Editing a nanobody against a PadR-family protein

The target is a protein containing a PadR transcription regulator N-terminal domain, from an unclassified Candidatus Heimdallarchaeota. The site is a largely helical surface with tyrosines, small side chains and several arginines, bordered by loops. All structures here come from models, and each edit's effect on binding is computed from them rather than measured.

Target sequence: MYKDKKYKPVDRLWKKLRLDNLWMWILKLLMEENKYAYELRQEIKERFKFEPATVTSYAVLYRLERQGYVSEASRSKTPNRKYYEITDLGKEAFELAKKVLNGTMTELLETTE

Starting nanobody: QVQLQESGGGLVQAGGSLRLSCAASGNTSNRIFQGWYRQAPGKERELVAGIPIDGSTEYADSVKGRFTISRDNAKNTVYLQMNSLKPEDTAVYYCAVLTFDEKPNDDPNLYWGQGTQVTVSS

The predicted pose of the binder on its target:
């Protein structure tokens, strides 16, 4: 989509912001609704146009849960599926991530005389 | 640190059934995801069925309703029950285990078995 092999550093930036920071995209979706791993991957593919691998998605979800940013939801719509819920700590982390990205753009656009 | 041994492959006629087993040994704690992949000649390896630590299951669309993944934690073994087999299911089937290492290492630890051949004749 926004992958252009001619500009390898830009392609790497695109991947780093998405695949290597998949946690931000997962938290964004969980802010909207509790979801299980398959739903998260499908919605990322459809809305954000990149496709996380199954193994990568489970590794990221496991780490998010272990660190307290998400938890198992108390209610499940589908039997034998683990629904994830964002925690208050996860909401705080997502807000801080947005500030980091905005600050980065502000600094990159700065000029000095 | 994790060793995987597949078994149960072989030659079967279309419509038949096979049960694959994947026995794990070594450090089998902290398994986040276990699954079965397959690779046909000239094609890329693809996920067939997965079972994460929480017990939910995932299947490739091409095998839904025909294949069932399960595990026996006491035996450290994951199974793939394959029913209503088709010639298109012919491939080498690989067991995979994703572990989390408690060391401060960001790289995932993904282990593969040696593979077991499944051949479905028409």
């Amino acid at each position: 989509m926004y992958k252009d092999k001619k500009y390898k550093p830009v392609d790497r930036l695109w991947k780093k912001l998405r695949l290597d920071n998949l946690w931000m995209w997962i938290l964004k979706l969980l802010m909207e609704e509790n979801k299980y791993a398959y739903e998260l991957r499908q919605e990322i593919k459809e809305r954000f146009k990149f496709e996380p691998a199954t193994v990568t998605s489970y590794a990221v979800l496991y780490r998010l849960e272990r660190q307290g940013y998400v938890s198992e939801a108390s209610r499940s719509k589908t039997p034998n599926r683990k629904y994830y819920e964002i925690t208050d700590l996860g909401k705080e982390a997502f807000e801080l991530a947005k500030k980091v990205l905005n600050g980065t753009m502000t600094e990159l656009l700065e000029t000095t005389e | 640190q994790v060793q995987l041994q597949e078994s149960g492959g072989g030659l079967v006629q279309a419509g038949g059934s096979l049960r694959l087993s994947c026995a794990a040994s070594g450090n089998t704690s902290n398994r986040i995801f276990q699954g079965w992949y397959r690779q046909a000649p000239g094609k890329e390896r693809e996920l067939v069925a997965g079972i994460p630590i929480d017990g939910s299951t995932e299947y490739a669309d091409s095998v839904k309703g025909r294949f069932t993944i399960s595990r026996d934690n006491a035996k450290n073994t994951v199974y793939l029950q394959m029913n209503s087999l088709k010639p298109e299911d012919t491939a080498v089937y690989y067991c995979a285990v994703l572990t989390f290492d408690e060391k401060p290492n960001d790289d995932p630890n993904l282990y593969w078995g040696q593979g077991t051949q499944v051949t479905v004749s028409s």

Residues are numbered sequentially along each chain, not by an antibody scheme. In the starting binder, I32 of CDR1 lies against target Y58 and Y62, F33 covers target T54, V55 and Y58, and framework L47 meets target T54. In CDR2, P52, D54 and S56 touch target Y58, K82 and R81 respectively, while E58 forms a salt bridge with target R41 and a hydrogen bond with target Y58. CDR3 places L98 on target V55 and A59, and F100 on target Y62 and R66. Each trial is made on, and compared with, the best design so far, called the template.

Trial 1 is S56E in CDR2, and the predicted effect is neutral. The serine rests on target R81, whereas the glutamate only grazes N80 and R81. Binder D54 gains a salt bridge to target K82, and binder E102 a backbone hydrogen bond to target R66, without a net benefit. The template stays.

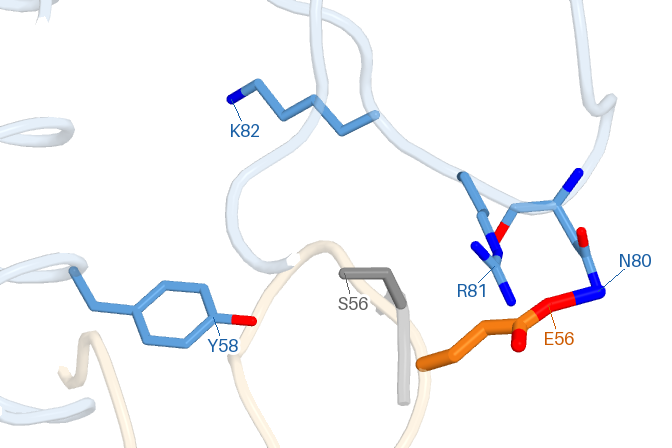
Binder S56E near target N80, R81 and K82, with the old side chain gray, the new one orange and target residues blue. Throughout, dashed lines are the polar contacts of just the one model drawn; some don't hold up in repeat predictions, and the text doesn't count them.

Trial 2 combines E58A+F100V+D106P, with a negative predicted effect. No reliable pose emerges, so the new contacts are unknown. Alanine cannot keep the salt bridge to target R41, and valine offers target Y62 and R66 less surface, while binder D106 had no stable contact to lose. The cost cannot be assigned to one edit.

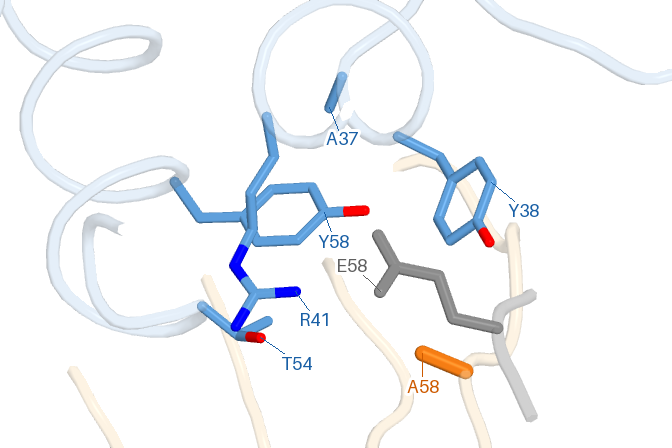
Binder E58A beside target Y38, R41, T54 and Y58.

For trial 3, P52N, the predicted effect is negative. This CDR2 proline sits against target Y58, and the asparagine variant cannot be placed with confidence. A polar amide may fit poorly beside that ring or alter the loop, but that is an inference.

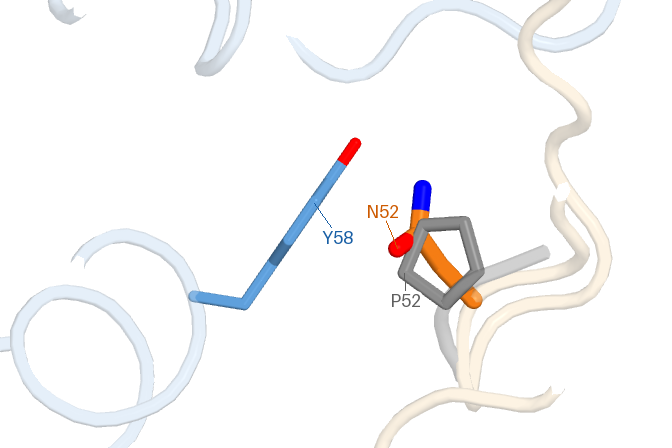
Binder P52N next to target Y58.

Trial 4 makes P108F in CDR3, and the predicted effect is strongly positive. The proline had no consistent contact, while the phenylalanine lies across target A59, Y62 and R63. A flat ring plausibly suits the space above a small alanine, flanked by a tyrosine and an arginine's hydrocarbon stem. Binder E102 also gains a salt bridge to target R66 and binder T57 a backbone hydrogen bond to target R81, while binder I32 leaves target Y58. This design becomes the template.

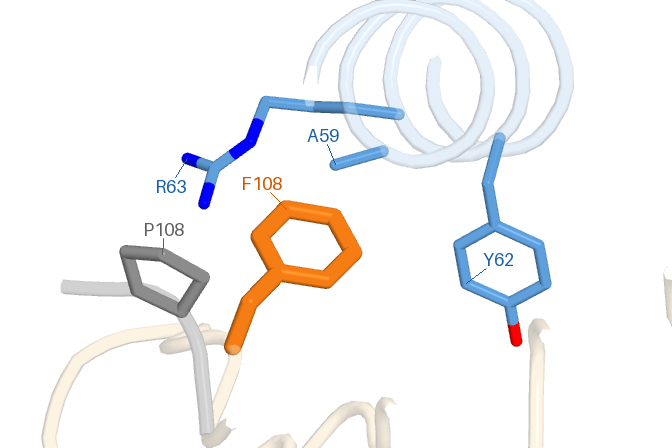
Binder P108F with target A59, Y62 and R63.

In trial 5, I32Y+D54W+F108W has a negative predicted effect. The binder adopts a different pose. Its Y32 spreads from target Y62 to A59 and R63, and position 54 leaves target K82 for V55, Y58, A59 and Y62. Binder W108 loses target Y62 and reaches D20, T56 and V60. The added bulk may not fit the earlier arrangement, though no single edit is isolated.

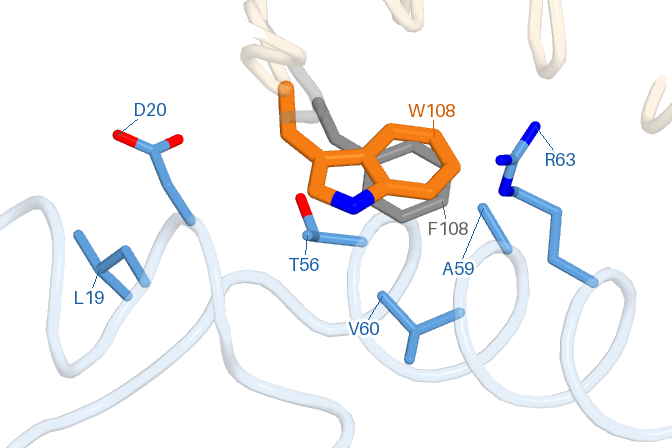
Binder F108W near target D20, T56, A59, V60 and R63, with the old binder laid onto the new pose.

Trial 6 is E58H, and its predicted effect is strongly negative. The glutamate pairs with target R41 and both touches and hydrogen-bonds to target Y58. With histidine, the model finds no dependable pose, suggesting that this template relies on the acid to anchor CDR2.

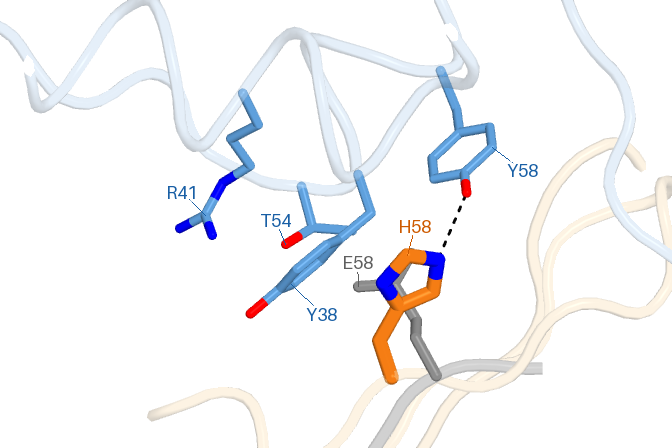
Binder E58H among target Y38, R41, T54 and Y58.

Trial 7 tries S56E on the template carrying F108, and the predicted effect is negative. Where serine only brushed the target loop, glutamate forms a salt bridge with target R81, and binder D54 gains one with target K82. However, binder T57 loses its backbone hydrogen bond to R81. Exposed salt bridges may be too little compensation.

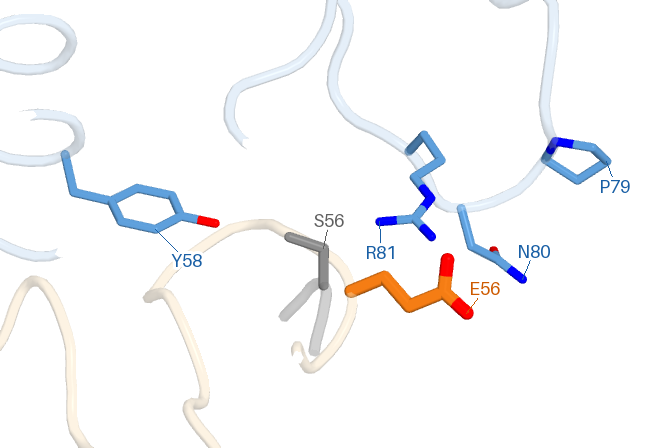
Binder S56E by target P79, N80 and R81.

With F108V in trial 8, the predicted effect is negative. Valine keeps target A59 and R63 but no longer reaches Y62. That loss probably matters more than the return of binder I32 to target Y58.

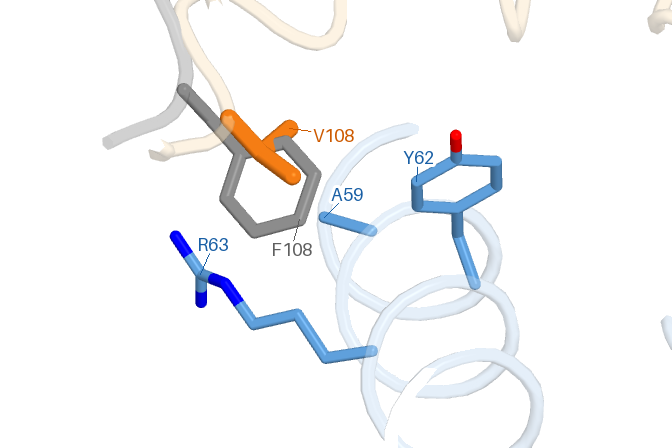
Binder F108V facing target A59, Y62 and R63.

Trial 9, F100I+D106Q+F108M, gives a strongly negative predicted effect. The edits remove both CDR3 rings that touch target Y62 and replace binder D106, which has a backbone hydrogen bond to target R63 in this template. Losing the rings is a plausible cause, but there is no trustworthy pose to check.

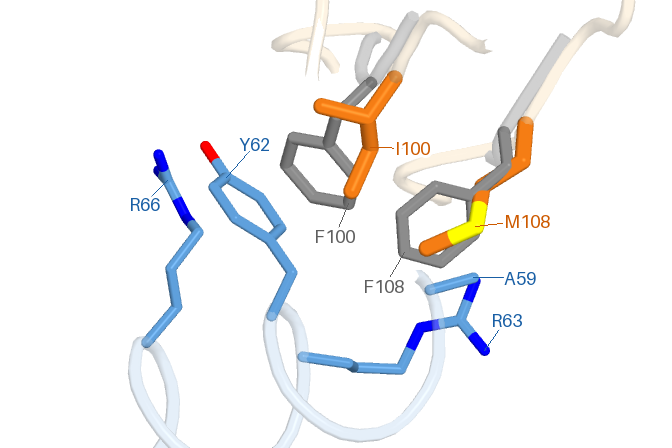
Binder F108M and F100I with target A59, Y62, R63 and R66.

Trial 10 takes F108M alone, and the predicted effect is negative. Methionine touches the same target residues, A59, Y62 and R63, so the contacts do not explain the drop. A rigid ring may fill this patch better than a flexible chain.

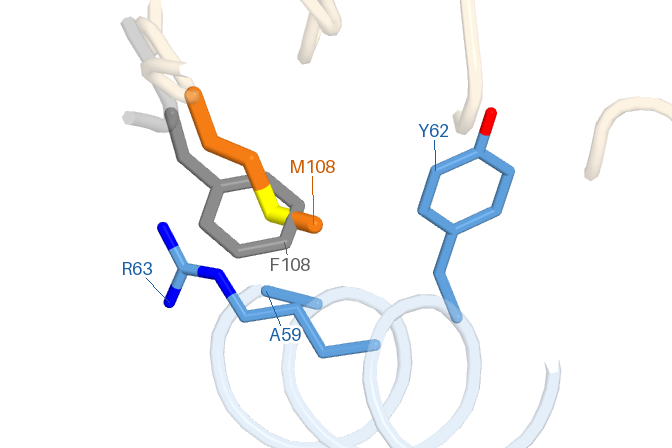
Binder F108M beside target A59, Y62 and R63.

The predicted effect of trial 11, I32V+D107R+F108M, is negative. Binder V32 still meets target Y62, position 107 still only skims target R63, and M108 keeps the phenylalanine's partners. F108M was unfavorable alone and could account for the result.

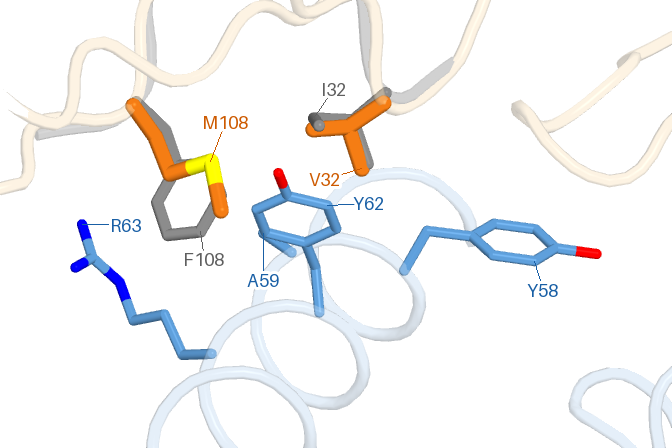
Binder F108M and I32V near target Y58, A59, Y62 and R63.

Trial 12 is T99I in CDR3, with essentially no predicted effect. Neither side chain holds a contact with the target. Binder I32 regains target Y58, but the template is unchanged.

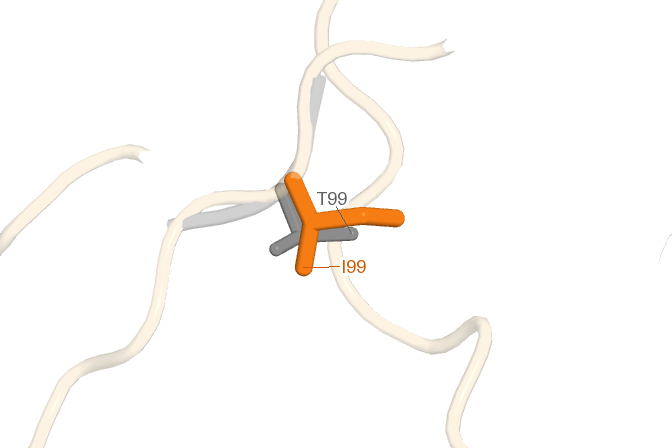
Binder T99I, with no target residue close enough to draw.

In trial 13, E58N, the predicted effect is strongly negative. Asparagine is shorter and uncharged, so it cannot replace the salt bridge to target R41, and the pose becomes uncertain. The ability to hydrogen-bond is apparently not enough on this template.

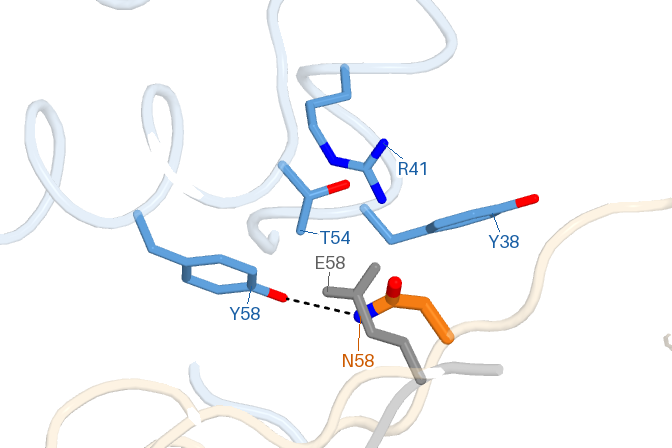
Binder E58N among target Y38, R41, T54 and Y58.

Trial 14 makes F33V in CDR1, for a large negative predicted effect. The phenylalanine spans target T54, V55 and Y58, and the valine variant has no convincing pose. A small branched side chain probably leaves this central patch underfilled.

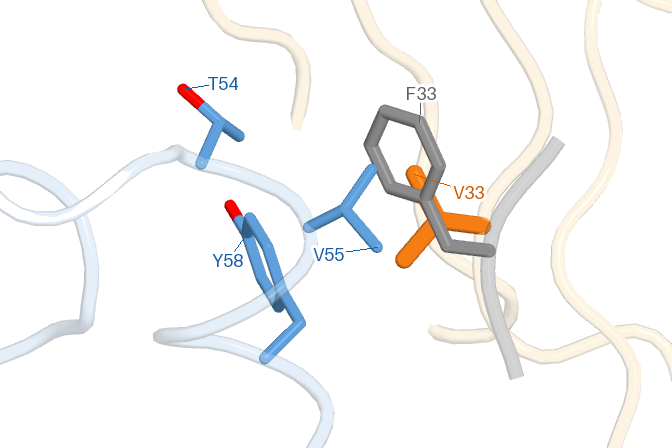
Binder F33V with target T54, V55 and Y58.

Trial 15 combines I32V+E58H+P104R, and the predicted effect is strongly negative. Binder I32 touched target Y62, P104 had no stable partner, and E58 held target R41 and Y58. The new pose is unresolved. E58H did similar damage alone on this template, making it the likeliest cause.

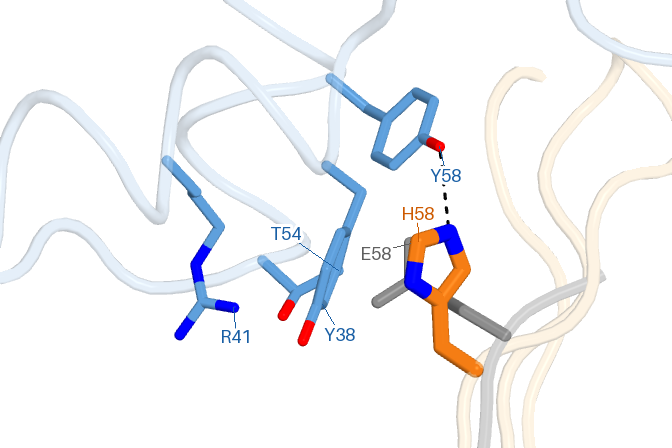
Binder E58H near target Y38, R41, T54 and Y58.

Trial 16 combines P52G+I53Y+S56E in CDR2, and the predicted effect is positive. Binder I53 had no steady partner, but Y53 lies against target Y58 and Y62 and hydrogen-bonds to target E65 and Y84, using both its ring and its hydroxyl. Binder G52 keeps only a faint contact with target Y58, and E56 forms a salt bridge with target R81.

The neighbors rearrange too. Binder D54 takes over from binder E58 in touching and hydrogen-bonding to target Y58, and binder T57 loses its backbone bond to target R81. The tyrosine is a tempting explanation, perhaps helped by glycine's flexibility, but neither is tested alone. All three edits enter the template.

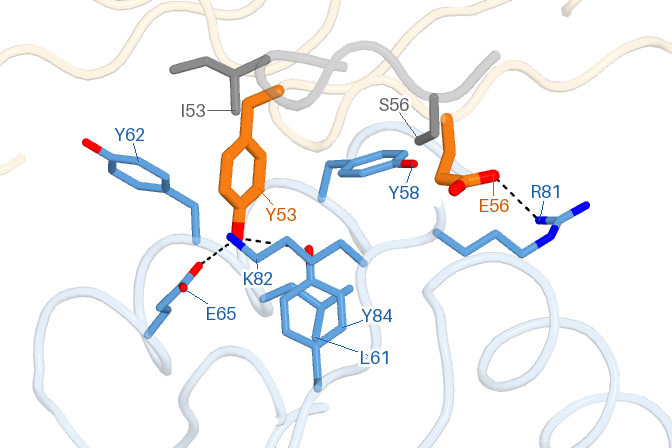
Binder I53Y and S56E with target Y58, Y62, E65, R81 and Y84.

Trial 17 applies E58H to this template, and the predicted effect is positive. Here the glutamate pairs with target R41 and hydrogen-bonds to target T54. Histidine gives up those bonds, nestles against target Y38, T54 and Y58, and hydrogen-bonds to Y58. The same edit was strongly negative before CDR2 changed. A reasonable inference is that the remodeled loop now holds itself in place without R41, freeing this position for a ring among the target's tyrosines. The edit is kept.

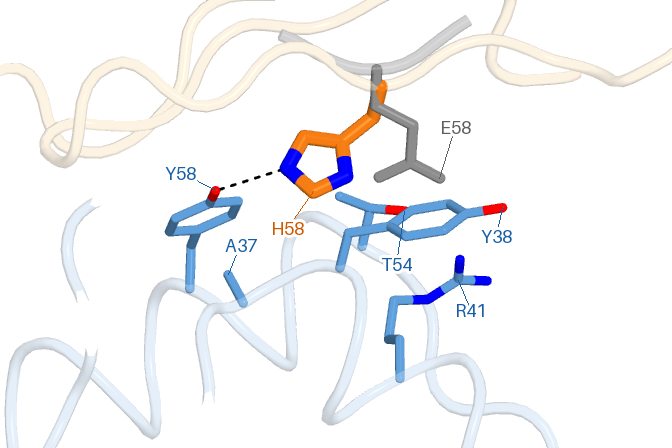
Binder E58H beside target A37, Y38, R41, T54 and Y58.

The best design overall carries P52G+I53Y+S56E+E58H+P108F. Its modeled interface is confident, and the predicted effect relative to the start is strongly positive.

Final sequence: QVQLQESGGGLVQAGGSLRLSCAASGNTSNRIFQGWYRQAPGKERELVAGIGYDGETHYADSVKGRFTISRDNAKNTVYLQMNSLKPEDTAVYYCAVLTFDEKPNDDFNLYWGQGTQVTVSS

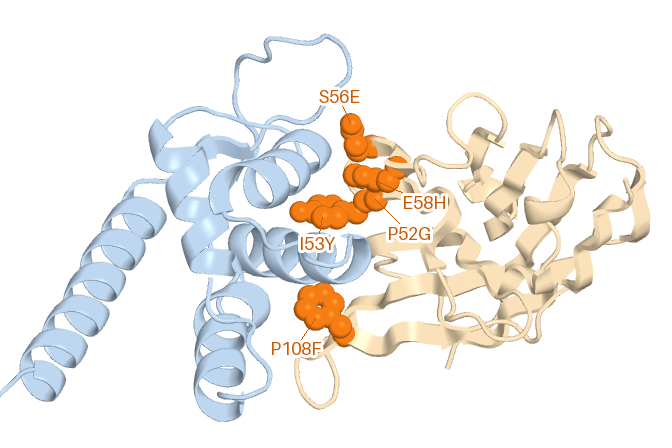
The whole final complex, with the target pale blue, the binder pale orange and side chains that differ from the start as orange spheres.

Against this target, the predictions favor aromatic coverage of the helix running from T54 to R66. Binder F33 covers target T54, V55 and Y58, and binder F108 covers target A59, Y62 and R63. Valine is unfavorable at either position, as is methionine at 108. Binder I32, L47, L98 and F100 add nonpolar contact, and E102 pairs with target R66, though their separate contributions are untested.

In CDR2, the predictions favor G52, Y53 and E56 as a set, with the tyrosine reaching target E65 and Y84, the glutamate meeting target R81, and binder D54 hydrogen-bonding to target Y58 and Y84. Binder position 58 does best with glutamate in the original loop and with histidine once that set is present. The predictions argue against asparagine at binder 52 or 58 in the original loop, against enlarging 32, 54 and 108 together, and against assuming that an extra salt bridge is a gain by itself.